Side-chain changes in a nanobody designed against a Frondihabitans YlxR domain-containing protein

The nanobody covered a mixed charged and nonpolar surface on its target, a YlxR domain-containing protein from unclassified Frondihabitans. This surface comprised a helix with acidic residues near its start and leucines farther along, part of another helix, and an arginine on a nearby strand. All structures and outcomes described here were predicted computationally, and none has been tested in the laboratory.

Target sequence: MASLAPRAQGSSMKSVRTCIGTRTRAPRSSLLRVVARDGRVIADASATEPGRGAWLMPTMQAYETAVRRKAFRRALRLDAEPDTGDLLLYLQRHEQSVNNPNESSLP

Starting nanobody, numbered sequentially along the chain: QVQLQESGGGLVQPGGSLRLSCAASGFTFSSYPMRWYRQAPGEEREFVAFINADGSSTNYADSVKGRFTISRDNGKNTLYLQMNSLKPEDTAVYFCVALLSKTKASWGQGTQVTVSS

Structure prediction before any mutation:
Amino acid sequence: MASLAPRAQGSSMKSVRTCIGTRTRAPRSSLLRVVARDGRVIADASATEPGRGAWLMPTMQAYETAVRRKAFRRALRLDAEPDTGDLLLYLQRHEQSVNNPNESSLP
Amino acid sequence: QVQLQESGGGLVQPGGSLRLSCAASGFTFSSYPMRWYRQAPGEEREFVAFINADGSSTNYADSVKGRFTISRDNGKNTLYLQMNSLKPEDTAVYFCVALLSKTKASWGQGTQVTVSS
Repeated sequence: MASLAPRAQGSSMKSVRTCIGTRTRAPRSSLLRVVARDGRVIADASATEPGRGAWLMPTMQAYETAVRRKAFRRALRLDAEPDTGDLLLYLQRHEQSVNNPNESSLP
Repeated sequence: QVQLQESGGGLVQPGGSLRLSCAASGFTFSSYPMRWYRQAPGEEREFVAFINADGSSTNYADSVKGRFTISRDNGKNTLYLQMNSLKPEDTAVYFCVALLSKTKASWGQGTQVTVSS
């Protein structure tokens, strides 16, 4: 009679967080922590920066969705919409490996 | 077409100073925040400094605070980075960067700064 099984023992826990862009739940290890610094949203890849953070799937889709929903301001408890440019640059480096530096401005 | 051209790099002794310039064209420079990033050999590009569109707000990486000053002249479409008290760890290619959309960055070609004892 398997329905009488005792409760699981120990603290075998998966750390799960909700992506502020897509609102999907995922293991903490698959998400990028972000924090606010001086009105800018910063990637916190090691998840060690002090202060309030939020969790984002490290994809451009999740980022764009979070920008459209103004989720960074709400989740990070900011008085004004933050600049997300540094996070964009971080994600482009990690999601799209651009092997052509000439994508930038002409000489 | 958007163009960003850095200049002013070079070889300098520790403790020295350099001033980098970034000439911008092909977009309304005064409407956009601007950034300096740098890349040392074998390293990822890292943030150095930020300035908002009208120049009233700036931010710096901790490693350069008190030594580097970002500024802009919107009348000349030029971004600057004054670098004082230079250290060997400041050796890198320095890039100016403009974010013209949510998904597109424009980077300059970079200027080499070498701090060698």

In the starting model, binder R35 in CDR1 formed salt bridges with target D83 and D86, and binder Y37 hydrogen-bonded to the same D86. Binder F47, F50 and N59 gathered around target R40, while binder Y37, V97, L99 and W107 lay against target L89. Binder E44 and R45 engaged target R93.

The first mutant changed T to I at position 103, in CDR3, and scored about level with the starting design. Both residues rested against target E64 and made a backbone hydrogen bond to target Q92. The threonine hydroxyl therefore appeared dispensable, and the starting design remained the current lead.

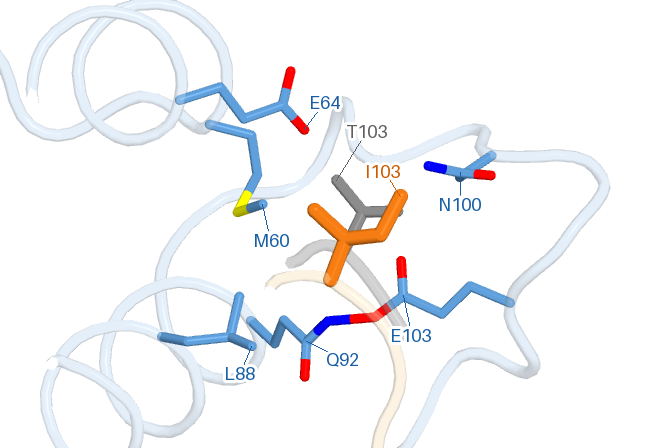
T to I at position 103 near target E64, L88 and Q92, with the old side chain in gray, the new one in orange and target residues in blue. In every panel, a dashed line is a polar contact in that particular model; the discussion ignores those that don't recur across predictions.

Changing R to Y at position 35 together with F to Y at position 50 made the modelled interaction far weaker. In the current lead, R35 paired with target D83 and D86, and F50 in CDR2 lay against target R40. The mutant could not be placed reliably. Loss of the positive charge was a plausible cause, although this pair did not separate the two changes.

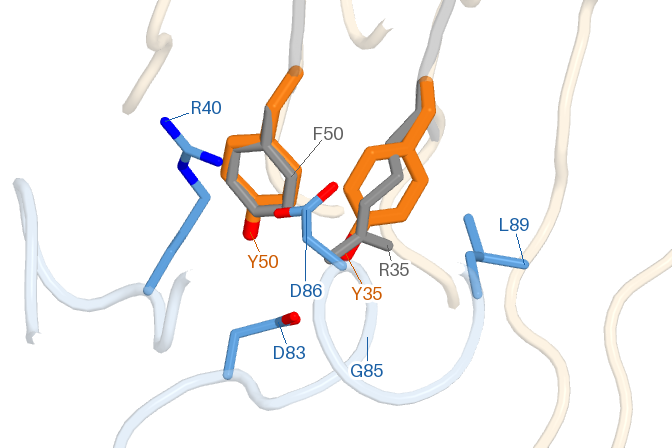
R to Y at position 35 and F to Y at position 50, laid onto the earlier design's pose, with target R40, D83 and D86.

With N to L at position 59, in CDR2, the nanobody scored far below the current lead. The asparagine had touched target D38 and R40 and hydrogen-bonded to the latter, whereas the mutant gave no dependable arrangement. Leucine is similar in size but has no polar group, which suggested that this charged patch needed a hydrogen-bonding partner.

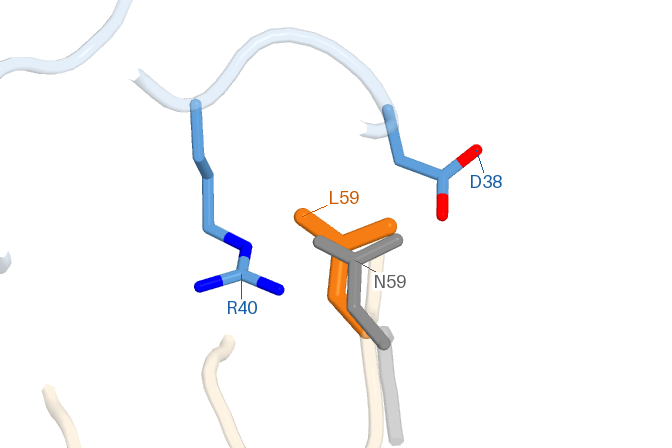
N to L at position 59, beside target D38 and R40.

A mutant combining N to D at position 59 with T to I at position 103 outperformed the current lead in silico. Binder D59 formed a salt bridge with target R40, despite lying near the like charge of target D38. The nanobody shifted: its I103 stayed against target E64 without the backbone bond to target Q92, and its K102 gained a backbone hydrogen bond to target Y63. Because the isoleucine alone had made little difference, the aspartate probably drove the gain. Both changes were carried forward.

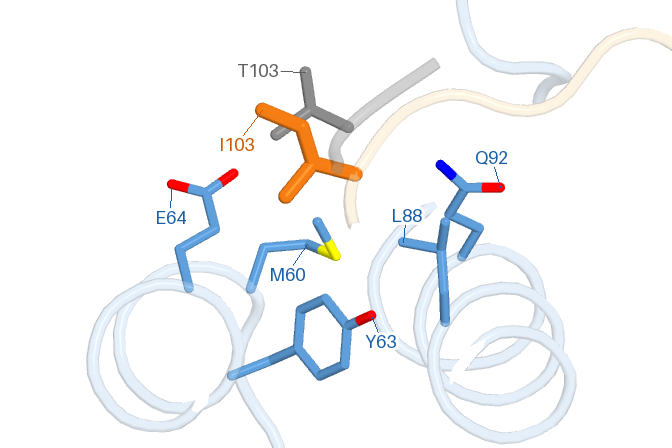
T to I at position 103 in the double mutant, with target Y63, E64, L88 and Q92.

The modelled interaction got stronger with L to S at position 99, in CDR3. Leucine had lain against target G85 and L89, whereas serine made no lasting contact, and the nanobody moved again. Removing bulk may have let the rest of the interface settle more favorably. This mutant became the current lead.

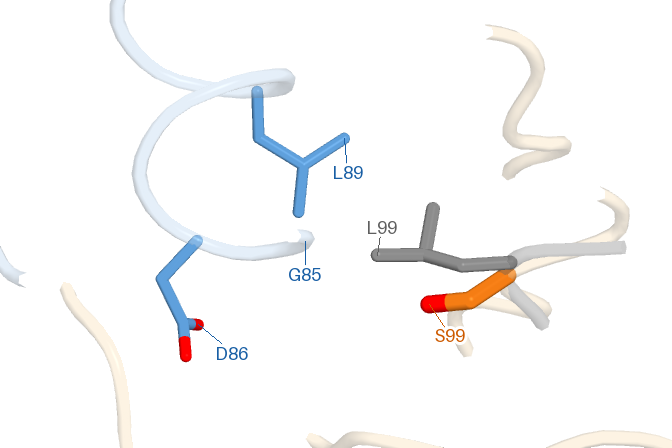
L to S at position 99, near target G85, D86 and L89.

Changing A to V at position 105, also in CDR3, gave a mutant that underperformed in silico. Alanine had only grazed target L88 and L89. Valine pressed against that L89, but binder V97 lost its own contact with it. The larger side chain seemed to compete with existing packing, and alanine was retained.

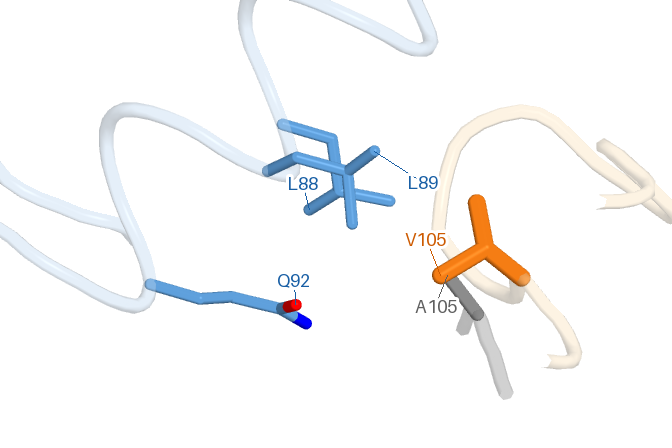
A to V at position 105, with target L88, L89 and Q92.

The mutant with Y to S at position 32, in CDR1, scored above the current lead and replaced it. Neither residue touched the target consistently, and a salt bridge that binder K102 had by then formed with target E81 disappeared. These contacts did not explain the gain.

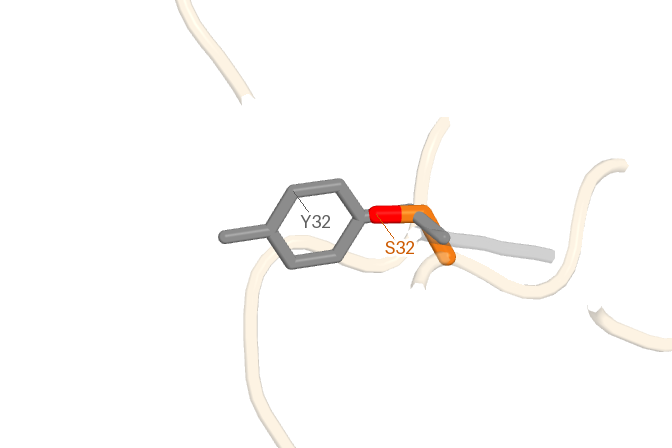
Y to S at position 32, with no target residue close enough to be drawn.

Together, F to L at position 50 and A to P at position 105 left the modelled interaction much weaker. Binder F50 had been resting on target R40 and D83, with A105 just reaching target L88 and L89, and the mutant's placement was uncertain. Either the loss of the aromatic ring or proline's restriction of the CDR3 backbone could have contributed.

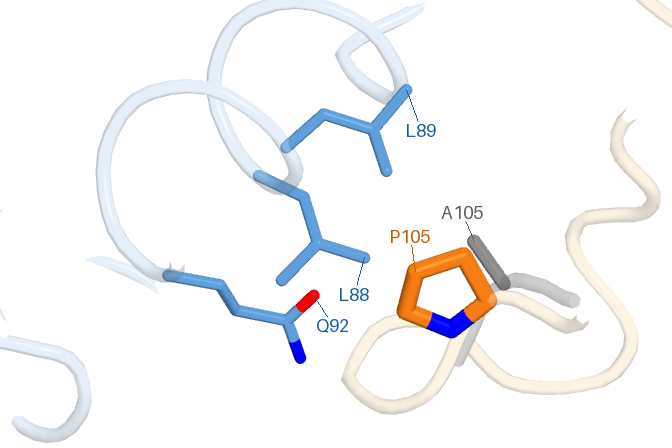
A to P at position 105 in the double mutant, near target L88, L89 and Q92.

A change of S to R at position 99 scored below the current lead. Serine had only brushed target G85, whereas arginine formed a salt bridge with target D83, hydrogen-bonded to target T84 and lay along T84 and G85. The added contacts brought no net benefit, perhaps because a long, charged side chain was costly to accommodate where binder R35 already paired with the same aspartate.

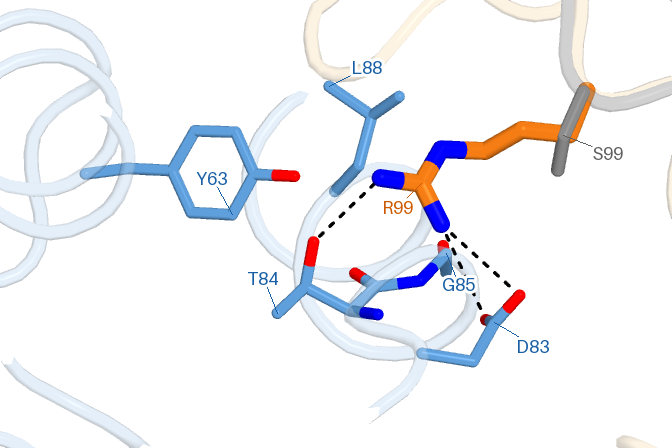
S to R at position 99, with target D83, T84 and G85.

The mutant carrying R to K at position 35 and S to A at position 99 underperformed by a wide margin in silico. It had no trustworthy position on the target, so the fate of the salt bridges to target D83 and D86 could not be read. Lysine keeps the charge but lacks arginine's broad guanidinium group, which is well suited to spanning neighboring carboxylates. That may have mattered, but an effect of the alanine could not be excluded.

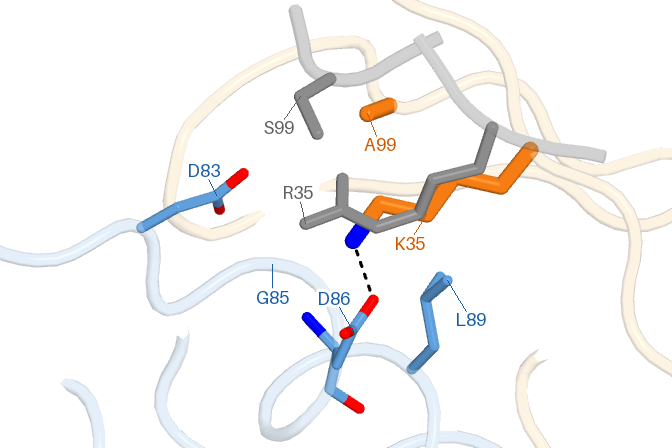
R to K at position 35 and S to A at position 99, with target D83, G85, D86 and L89.

Introducing K to F at position 102 and A to F at position 105 put the nanobody far below the current lead. Binder K102 had contacted target V67 and made a backbone hydrogen bond to target Y63, while A105 sat at the edge of the target's leucines. No reliable complex emerged. Crowding at 105 would fit the earlier valine result, although neither phenylalanine was tested alone.

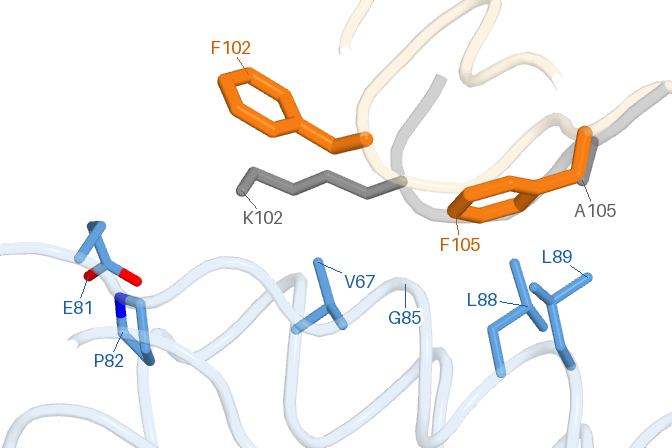
K to F at position 102 and A to F at position 105, near target V67, E81, L88 and L89.

On its own, R to Y at position 35 made the modelled interaction far weaker. Arginine had lain over target G85 and D86 while forming its salt bridges, and with tyrosine the nanobody found no well-defined placement. A neutral, rigid ring apparently could not serve this acidic patch, even with binder F50 intact.

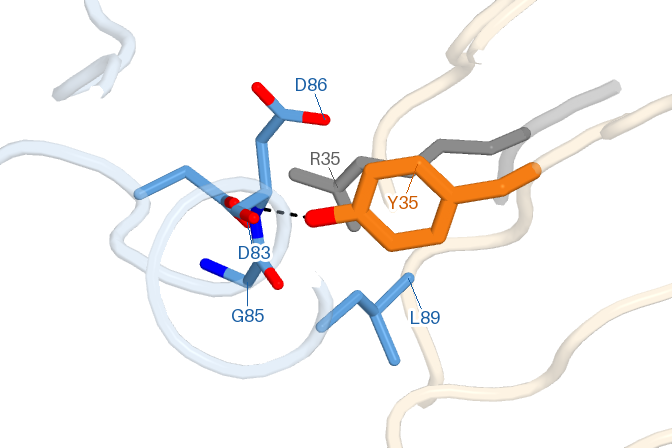
R to Y at position 35, with target D83, G85, D86 and L89.

Pairing D to Y at position 59 with I to V at position 103 produced a mutant that scored far below the current lead. Tyrosine still touched target R40 but could not form the salt bridge, and binder F47 lost contact with target D86. Valine only skimmed target Y63, E64 and L88, where isoleucine had rested on E64. Both sites lost interactions, so this mutant alone could not apportion the decline.

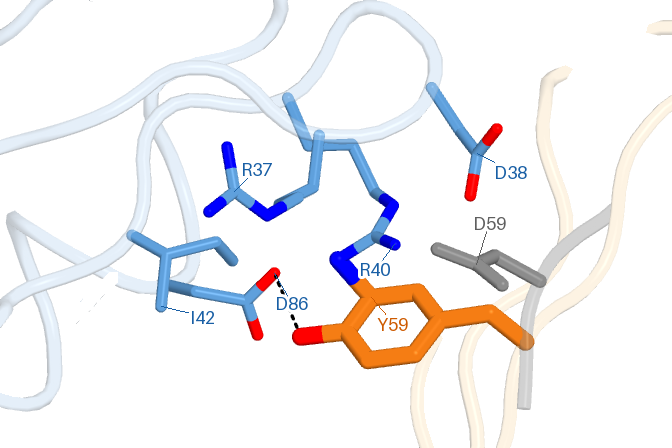
D to Y at position 59 in the double mutant, with target D38, R40 and D86.

The single change of F to L at position 50 underperformed heavily in silico. Leucine kept the contact with target R40 but no longer reached target D83, and binder R35 stopped packing against target D86. The flat phenyl ring probably filled the space between target R40 and D83 and helped to seat the binder's arginine.

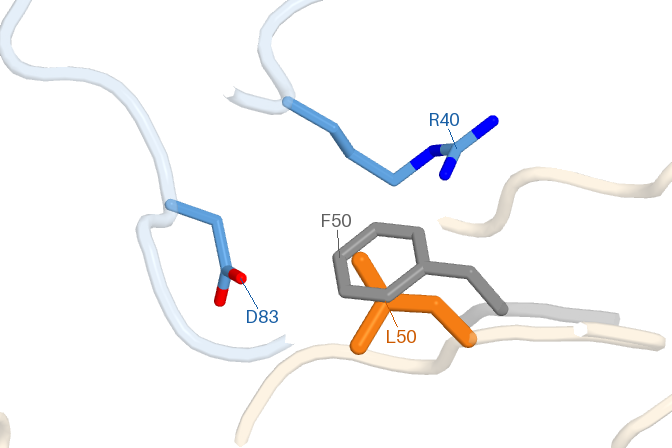
F to L at position 50, beside target R40 and D83.

After a change of R to Q at position 35, the modelled interaction was much weaker. The arrangement built around target D83 and D86 gave way to an uncertain one. Glutamine can donate hydrogen bonds but is shorter than arginine and uncharged, so polarity alone seemed insufficient here.

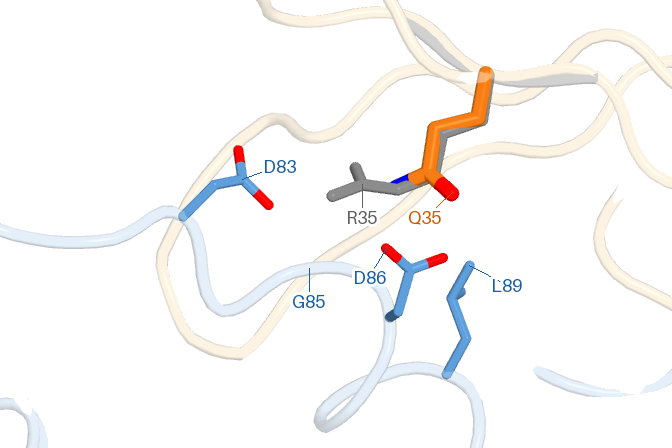
R to Q at position 35, laid onto the earlier design's pose, with target D83, G85 and D86.

With S to D at position 99, the mutant scored far below the current lead. In place of serine's light touch on target G85, aspartate brought a negative charge close to target D83. Repulsion was the likely cause. Unlike the aspartate at binder position 59, this one had no salt bridge to offset an acidic neighbor.

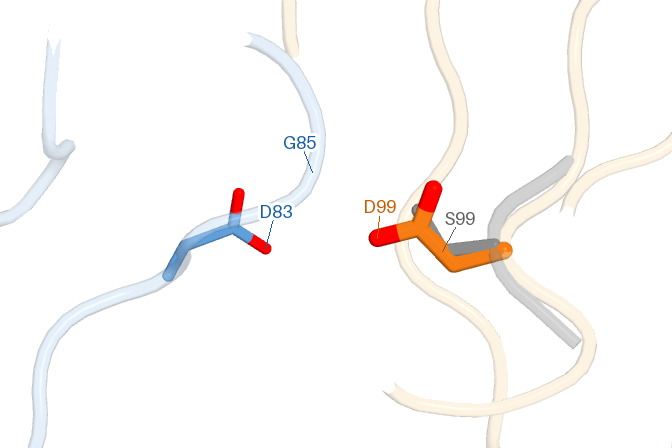
S to D at position 99, near target D83 and G85.

Made alone, D to Y at position 59 greatly weakened the modelled interaction. The ring lay against target D38 and R40, but the salt bridge was gone and binder F47 again parted from target D86. This change was thus sufficient for a large loss without the valine at 103, suggesting that packing could not substitute for a compact polar partner to the target's arginine.

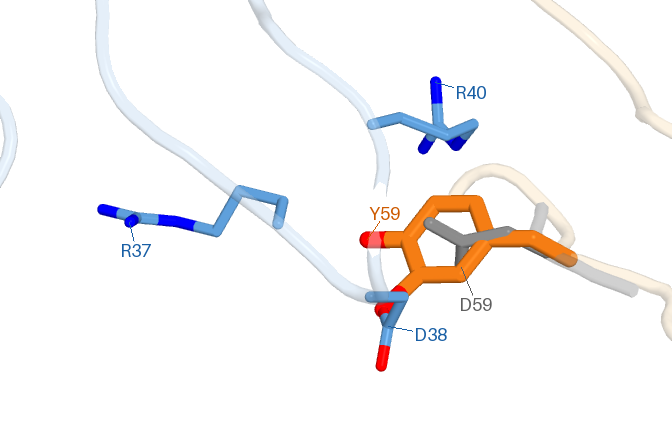
D to Y at position 59, with target R37, D38 and R40.

Changing S to L at position 99 restored the starting residue and underperformed the current lead in silico. Leucine made fuller contact with target G85 than serine had, but did not recover its original contact with target L89. Like the arginine result, this suggested that bulk was unfavorable at this position.

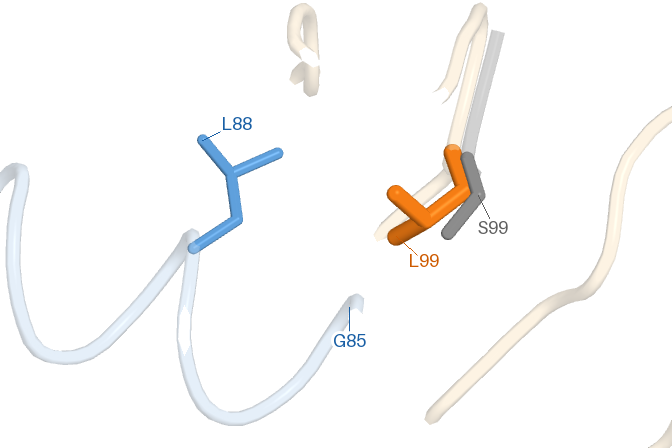
S to L at position 99, beside target G85 and L88.

The best design overall carried Y to S at position 32, N to D at position 59, L to S at position 99 and T to I at position 103. It scored far above the starting nanobody, and its interface was predicted with confidence.

Final sequence: QVQLQESGGGLVQPGGSLRLSCAASGFTFSSSPMRWYRQAPGEEREFVAFINADGSSTDYADSVKGRFTISRDNGKNTLYLQMNSLKPEDTAVYFCVASLSKIKASWGQGTQVTVSS

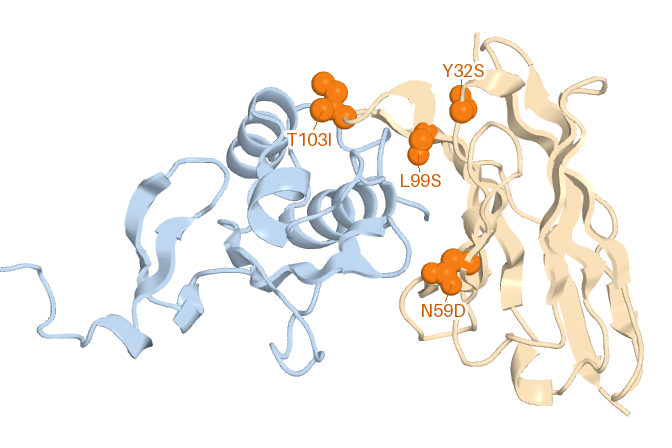
The whole final complex, with the target in pale blue, the binder in pale orange and the side chains that differ from the start as orange spheres.

Taken together, the predictions favored a binder that complemented the target's charges with side chains of suitable shape: arginine at 35 for target D83 and D86, aspartate at 59 for target R40, and phenylalanine at 50 against target R40 and D83. Around these, binder Y37, V97 and W107 covered target L89, binder F47 touched target R40 and D86, and binder E44 paired with target R93, although none of these supporting positions was varied. Small residues were preferred at 99 and 105, namely serine and alanine. Serine was also favored at 32 for no evident structural reason, while position 103 accepted threonine or isoleucine. The changes to avoid, as modelled, were loss of the arginine at 35 or the ring at 50, leucine or tyrosine at 59, bulk or negative charge at 99, and a larger side chain at 105.